How does a small helical protein grip a surface that mixes positive charge with exposed hydrophobic side chains? Charged groups must find partners worth giving up water for, while nonpolar groups must fit closely. Our target, an integrase catalytic domain-containing protein from Moraxellaceae, poses this problem to a 70-residue minibinder. All structures and binding effects here are predicted by computation, not measured in a laboratory.

Target sequence: MSTEFALPLLLDIAELSRSSFYYHKAKLNAVDKYAELKQRICQIYDQHKGRYGYRRITLALKQQGLHHNHKLIARLMRGFGLISLIRRKKYNAYKGTSNKIVKNKLKRNFEAKRPNKRWLTDITEFKVADTKLYLSPILDCYNNEIVSYTLSRRPVFQLVKDMLDQAISHLPNSRKHKLMLHSDQGWHYQMSQFRSTLKANKIKQSMSRKGNCWDNALMESFFGTLKSETIYLEKPESIEVLEQQIHDYIHYYNHERIQIKLKGLSPVQFRTQSSVN

Starting binder: SNDERFVEQLEEKVEFMIEEVSSIEQLEELKEEAEVIYELFEEEGNKKLAKKVKKLVKKLKKRIKKLKSQ

Structure prediction before any mutation:
Amino acid sequence: MSTEFALPLLLDIAELSRSSFYYHKAKLNAVDKYAELKQRICQIYDQHKGRYGYRRITLALKQQGLHHNHKLIARLMRGFGLISLIRRKKYNAYKGTSNKIVKNKLKRNFEAKRPNKRWLTDITEFKVADTKLYLSPILDCYNNEIVSYTLSRRPVFQLVKDMLDQAISHLPNSRKHKLMLHSDQGWHYQMSQFRSTLKANKIKQSMSRKGNCWDNALMESFFGTLKSETIYLEKPESIEVLEQQIHDYIHYYNHERIQIKLKGLSPVQFRTQSSVN
Amino acid sequence: SNDERFVEQLEEKVEFMIEEVSSIEQLEELKEEAEVIYELFEEEGNKKLAKKVKKLVKKLKKRIKKLKSQ
Repeated sequence: MSTEFALPLLLDIAELSRSSFYYHKAKLNAVDKYAELKQRICQIYDQHKGRYGYRRITLALKQQGLHHNHKLIARLMRGFGLISLIRRKKYNAYKGTSNKIVKNKLKRNFEAKRPNKRWLTDITEFKVADTKLYLSPILDCYNNEIVSYTLSRRPVFQLVKDMLDQAISHLPNSRKHKLMLHSDQGWHYQMSQFRSTLKANKIKQSMSRKGNCWDNALMESFFGTLKSETIYLEKPESIEVLEQQIHDYIHYYNHERIQIKLKGLSPVQFRTQSSVN
Repeated sequence: SNDERFVEQLEEKVEFMIEEVSSIEQLEELKEEAEVIYELFEEEGNKKLAKKVKKLVKKLKKRIKKLKSQ
């Protein structure tokens, strides 16, 4: 439209009021205002398979040098219908579940100011059809990193022994004498071979009191996050697929998944960035 | 509408998380997300959807309180 036409004539032809004309013009210009940001939000959302809500996307953008108000990010994500995914099929007979829910009112602070000072361990199970899979990880309380884990289709002692041996193989000698491993009173952790391995490496052993579920919030949060971001999103068709999902997820969790508590860093990023600074 | 569909998805997630999750940290994160969504609908004058989201925030607060008292 040429600027040679008088605005009153154009409004008469289009049967528009002056205020309606400027409202529509401003609305059209505003549509492109956030196009690039929206594209970046969608890219991060897809990169993380829909696991991120607006808080983690805001932090991820900040790590890319893009600083935006979290309310703006939330508004844009709502506009796209993007919410962090949790999908549950109501009639799904194939789900891995943790039957262990911490209901104990007793709480302990397992906060650690450096790596390899306090480790937690516990076992969770998954189900695929009639087959079970057991996961035994060690979680470092410093940064919530999974420092070692094993999978087994049977709940045998070797599950925890292999996990411990792997963790110790990467443990700096300077941290032996200054490390505590905490667990419940499960029979695995009471086996003489497990206890002697800890003693030989000068690792202190701590167990929850008998009959109490200790507040293991960090490990419970990890198990819950793992399940909600794997099997609840994408039901495994076989136990072999589930095993691969868990391997891939733990790598992602340690190296790529940012945590709000870690100031928008992944566990490994938090540990290695702190050692540089 | 897209906003109604978004609130339905949020409701499904809240109901799932309340039933299946015992992590206070995850529930607190979802509650904070829902609180911001409530504030956005309030600022936009969408009282119907703001009221729905406020109910979801209350459900999350109740569940978190129950877990803290256990």

Every edit is to the binder, and each mutant is built on the best design so far, the incumbent.

## Mutant 1

The edits are lysine 13 to arginine, serine 22 to aspartate and glutamate 33 to tyrosine. Lys13, in helix 1, touches target Ile83, Ser84 and Ile86; Ser22, in a loop, makes little contact; Glu33, in helix 2, rests on target Tyr54. Predicted recognition of the target is better, and this becomes the incumbent.

The binder shifts. Arg13 adds target Leu85, while Tyr33 reaches target Ala74, Met77 and Ile83 and hydrogen-bonds to the Leu82 backbone. Fuller packing may help, though no edit is isolated.

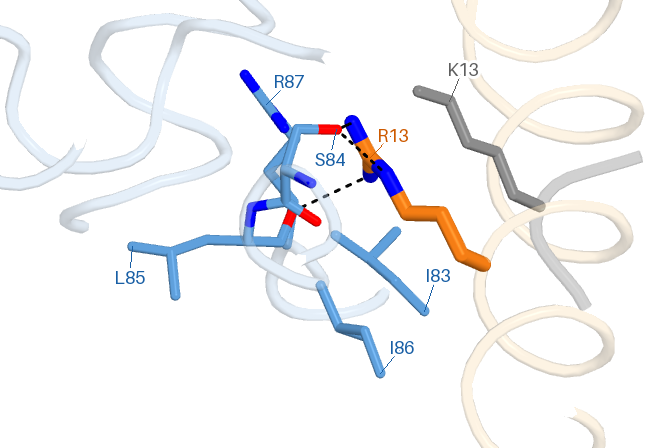
Lysine 13 to arginine beside target Ile83 to Arg87, with the old side chain gray, the new one orange and target residues blue. Only one of the repeated predictions is pictured each time, with dashes for its possible hydrogen bonds; a bond that most other predictions lack is treated as absent in the text.

## Mutant 2

Glutamate 20 to tyrosine replaces a helix 1 residue that brushes target Tyr232. Judged against the incumbent, it confers essentially no change in predicted binding and is set aside. The ring only grazes the target, probably burying too little to matter.

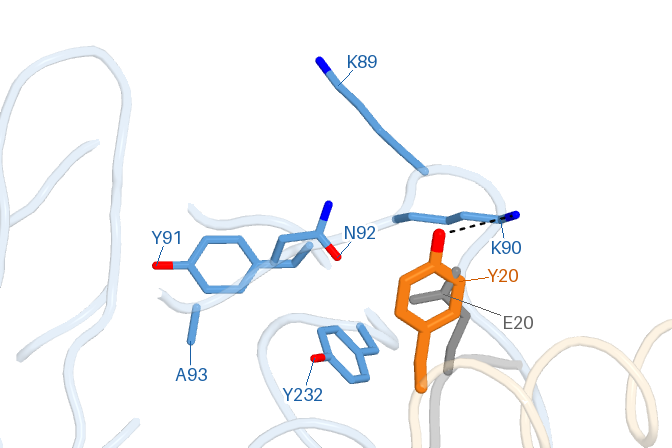
Glutamate 20 to tyrosine near target Lys89 to Ala93 and Tyr232.

## Mutant 3

Glutamate 19 to valine alters a helix 1 residue with no lasting target contact. The mutant is expected to bind on par with the incumbent, which stays. Valine finds no partner either, which may explain the indifference.

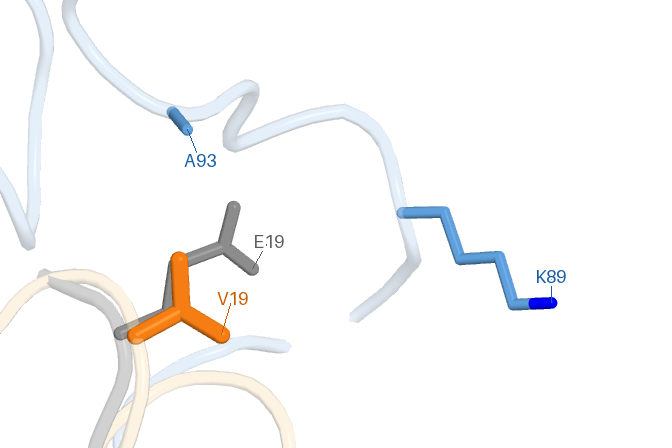
Glutamate 19 to valine near target Lys89 and Ala93.

## Mutant 4

Here we have phenylalanine 6 to tyrosine and leucine 40 to arginine. Phe6, in helix 1, lies against target Arg78, Gly81 and Ile83; Leu40, in helix 2, against target Ala74, Arg75 and Arg78. Carrying both edits, the binder forms a far weaker predicted interaction, and the incumbent stands.

No reliable pose emerges. Arg40 could repel the target's arginines, or the new hydroxyl could be awkward to bury.

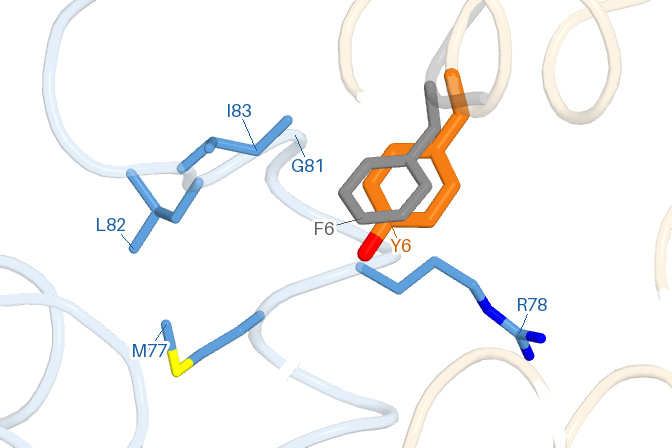
Phenylalanine 6 to tyrosine, overlaid on the earlier pose, with target Arg78, Gly81 and Ile83.

## Mutant 5

Phenylalanine 16 to alanine removes a helix 1 ring that contacts target Arg87. Predicted recognition is intact, and the incumbent stays. The binder shifts and alanine makes no steady contact, so the ring seems dispensable here.

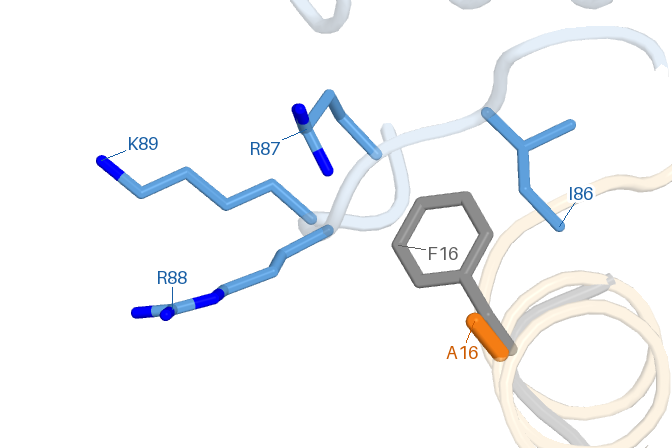
Phenylalanine 16 to alanine beside target Ile86 to Lys89.

## Mutant 6

Glutamine 26 to leucine replaces a helix 2 residue hydrogen-bonded to target Ser228 and Glu229. The edit confers improved predicted binding and is carried forward. Leucine only skims its neighbors, so the contacts do not explain the gain, although later models place it against target Leu85.

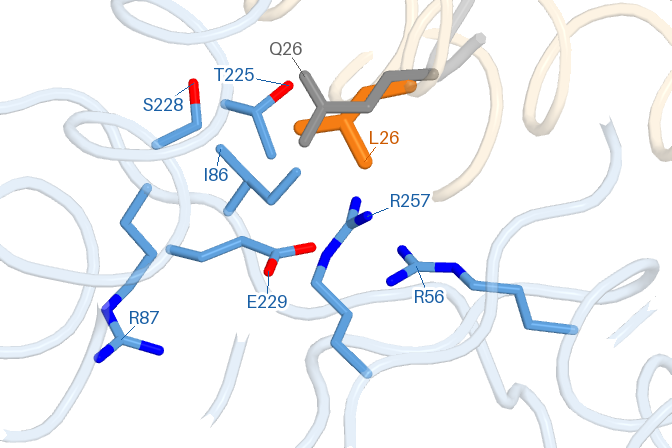
Glutamine 26 to leucine among target Ile86, Thr225, Ser228 and Glu229.

## Mutant 7

Glutamate 20 to tyrosine returns, with leucine 30 to isoleucine in helix 2. The old residues lightly touch target Tyr232 and Ile83, respectively. This mutant is predicted to bind more strongly than the incumbent, and both edits are kept.

The new contacts remain marginal, with Tyr20 approaching target Lys95. Tyr20 alone was neutral on an earlier incumbent, so Ile30 or the combination may be responsible.

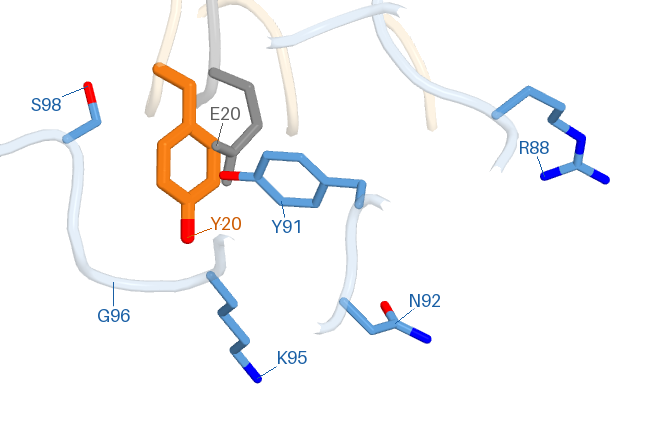
Glutamate 20 to tyrosine near target Tyr91, Asn92 and Lys95.

## Mutant 8

Isoleucine 24 to glutamate changes a helix 2 residue that has no steady target partner. Carrying it, the binder forms a stronger predicted interaction and becomes the incumbent. Glu24 merely brushes target Ser221. An acid might suit this basic surface, but no specific contact accounts for the gain.

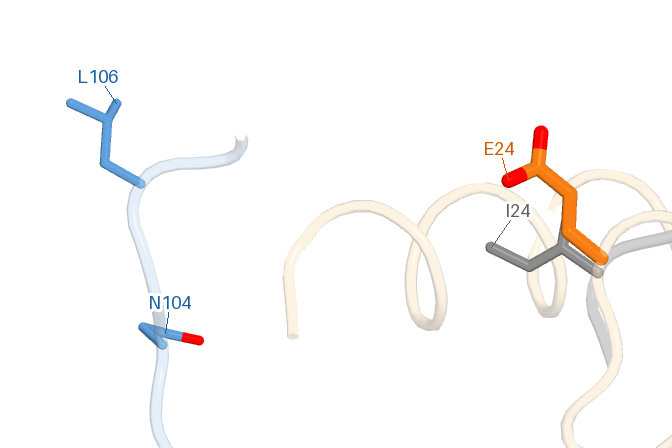
Isoleucine 24 to glutamate near target Asn104 and Leu106.

## Mutant 9

Arginine 13 to leucine replaces a side chain that spans target Ile83, Leu85 and Ile86 and hydrogen-bonds to the Leu85 backbone. Predicted recognition is far poorer, so arginine stays.

Leucine keeps both isoleucines but loses Leu85, and binder Tyr33 loses its hydrogen bond too. Arginine's long stem and polar tip probably matter together.

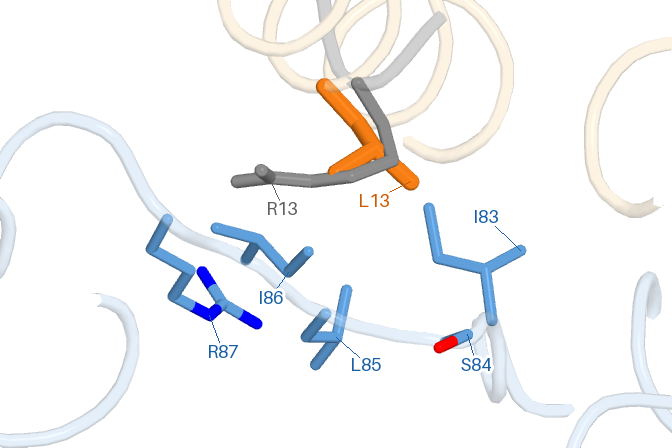
Arginine 13 to leucine beside target Ile83 to Arg87.

## Mutant 10

Glutamate 44 to arginine reverses a helix 2 charge paired with target Arg78. Judged against the incumbent, it confers greatly diminished predicted binding and is dropped. The complex cannot be modelled with confidence, plausibly because repulsion replaces a salt bridge.

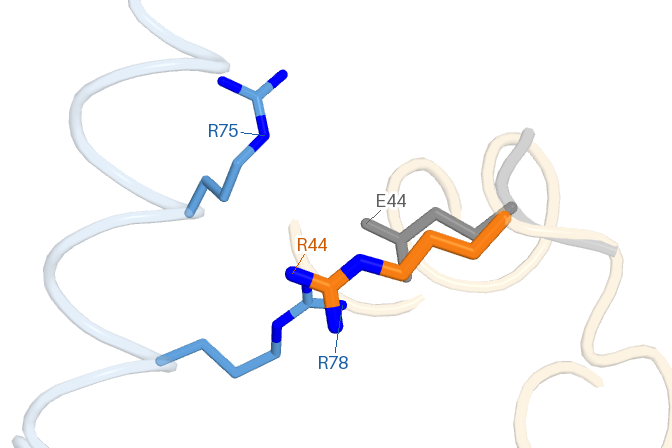
Glutamate 44 to arginine, overlaid on the earlier pose, with target Arg75 and Arg78.

## Mutant 11

Three starting residues return: arginine 13 to lysine, leucine 26 to glutamine and tyrosine 33 to glutamate. Arg13 and Leu26 both touch target Leu85, while Tyr33 engages target Tyr54, Met77 and Leu82. The mutant is expected to bind far more weakly, and the incumbent holds.

The binder shifts, neither Lys13 nor Gln26 holds target Leu85, and Glu33 keeps only Tyr54. Binder Glu25 also loses its salt bridge. The losses probably add up.

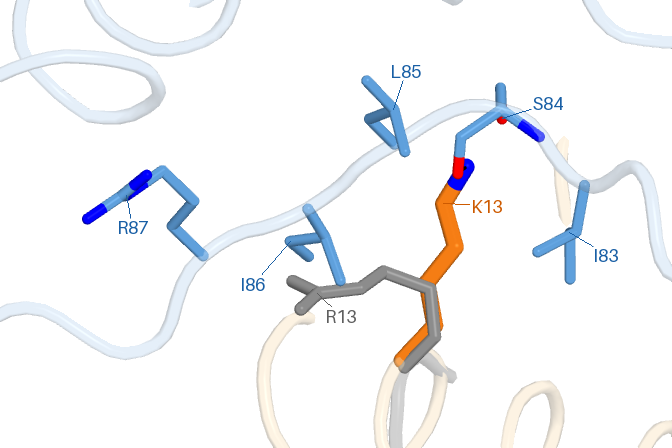
Arginine 13 to lysine beside target Ile83 to Arg87.

## Mutant 12

The edits are glutamate 29 to histidine, tyrosine 33 to phenylalanine and lysine 68 to alanine. Glu29, in helix 2, pairs with target Arg56 and hydrogen-bonds to the Gly53 and Arg56 backbone. Tyr33 bonds to the target Leu82 backbone; Lys68, in helix 3, has no steady partner. The predicted interaction is far weaker, and none is kept.

His29 and Phe33 still pack, but all those polar links vanish, suggesting that packing cannot replace them.

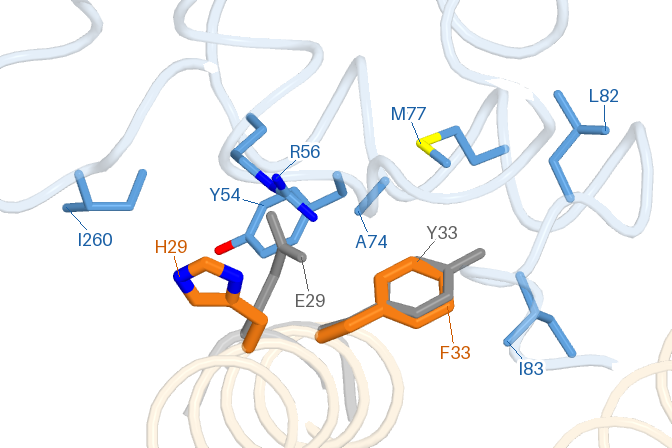
Tyrosine 33 to phenylalanine and glutamate 29 to histidine, with target Tyr54, Arg56, Met77 and Leu82.

## Mutant 13

Next come arginine 13 to glutamine, phenylalanine 16 to alanine and tyrosine 20 to glutamate. Arg13 holds the target's Ile83 to Ile86 loop, Phe16 now rests on target Tyr232, and Tyr20 on target Lys95. Predicted recognition is poorer, and the incumbent stays.

Gln13 bonds to the loop's backbone but misses Leu85, Ala16 loses contact, and Glu20 moves to target Arg88 and Lys89. Any of the three may contribute.

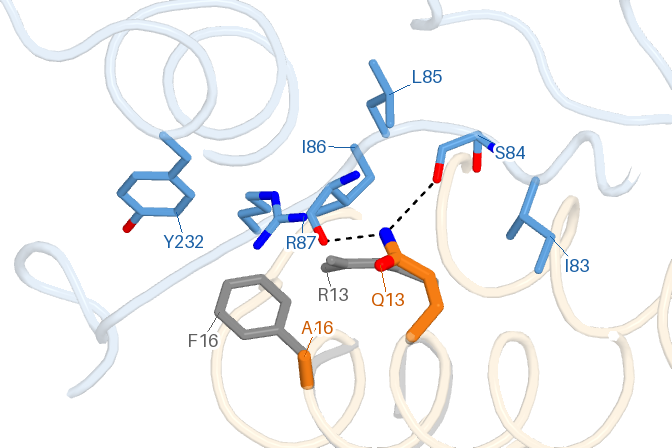
Arginine 13 to glutamine and phenylalanine 16 to alanine, with target Ile83 to Arg87 and Tyr232.

## Mutant 14

Glutamate 25 to lysine changes the helix 2 salt-bridge partner of target Arg257. It confers greatly diminished predicted binding and is discarded. No trustworthy pose remains, likely because two positive charges would meet.

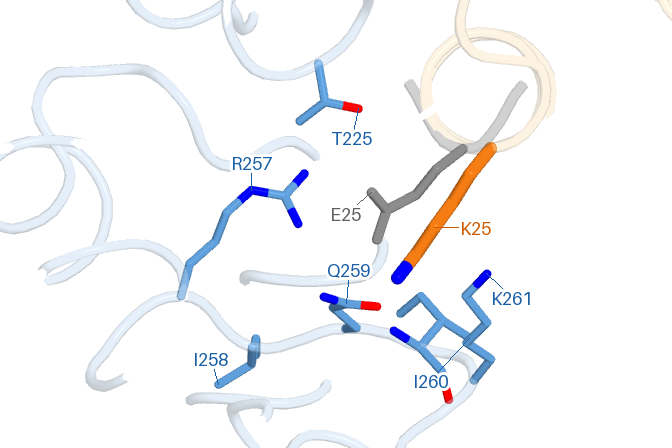
Glutamate 25 to lysine, overlaid on the earlier pose, near target Thr225 and Arg257.

## Mutant 15

This mutant combines leucine 10 to valine, phenylalanine 16 to tryptophan and isoleucine 30 to aspartate. Leu10, in helix 1, contacts target Ile83, which Ile30 grazes; Phe16 meets target Tyr232. Binding is predicted to be far weaker, so the incumbent remains.

Val10 keeps its contact, Trp16 adds target Ile86 and Arg87, and Asp30 makes none. Placing a charge near a hydrophobic patch may be costly, but the cause is unresolved.

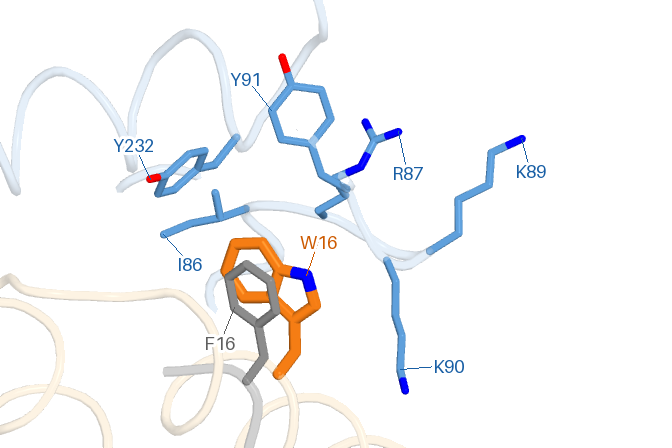
Phenylalanine 16 to tryptophan beside target Ile86, Arg87 and Tyr232.

## Mutant 16

Glutamate 43 to isoleucine removes a helix 2 acid paired with target Lys71. Carrying it, the binder forms a far weaker predicted interaction, so glutamate stays. The pose becomes uncertain, suggesting that this salt bridge matters even though binder Glu39 shares the lysine.

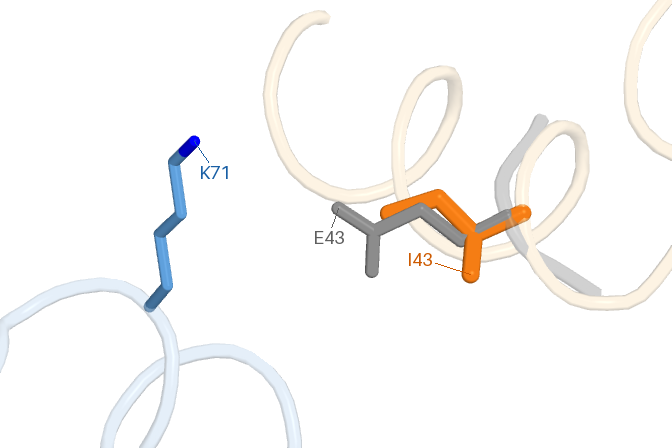
Glutamate 43 to isoleucine beside target Lys71.

## The resulting design

The best design is mutant 8, which accumulates Arg13, Tyr20, Asp22, Glu24, Leu26, Ile30 and Tyr33. Its interface is modelled with confidence, and its predicted binding far exceeds that of the starting design.

Final binder: SNDERFVEQLEERVEFMIEYVDSEELLEEIKEYAEVIYELFEEEGNKKLAKKVKKLVKKLKKRIKKLKSQ

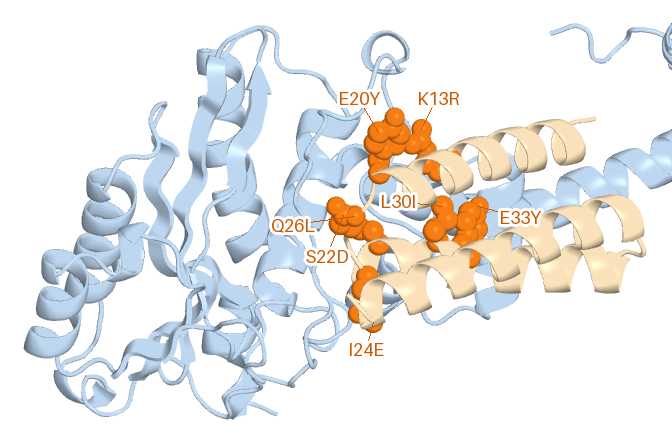
The final complex, with the target pale blue, the binder pale orange and side chains that differ from the start as orange spheres.

The predictions favor an acidic helix 2. Binder Glu25, Glu43 and Glu44 pair with target Arg257, Lys71 and Arg78, and none tolerates the replacement tried. Glu29, Glu32 and Glu39 extend the pattern, though none is tested alone.

They also favor side chains that both pack and hydrogen-bond to the target's backbone: Arg13 and, on less direct evidence, Tyr33. Leucine is preferred to glutamine at 26, while binder Phe6, Leu10 and Leu40 supply nonpolar packing. Positions 16 and 19 appear more forgiving. Avoid putting positive charge opposite the target's arginines, or trading a paired acid or Arg13 for a purely hydrophobic side chain.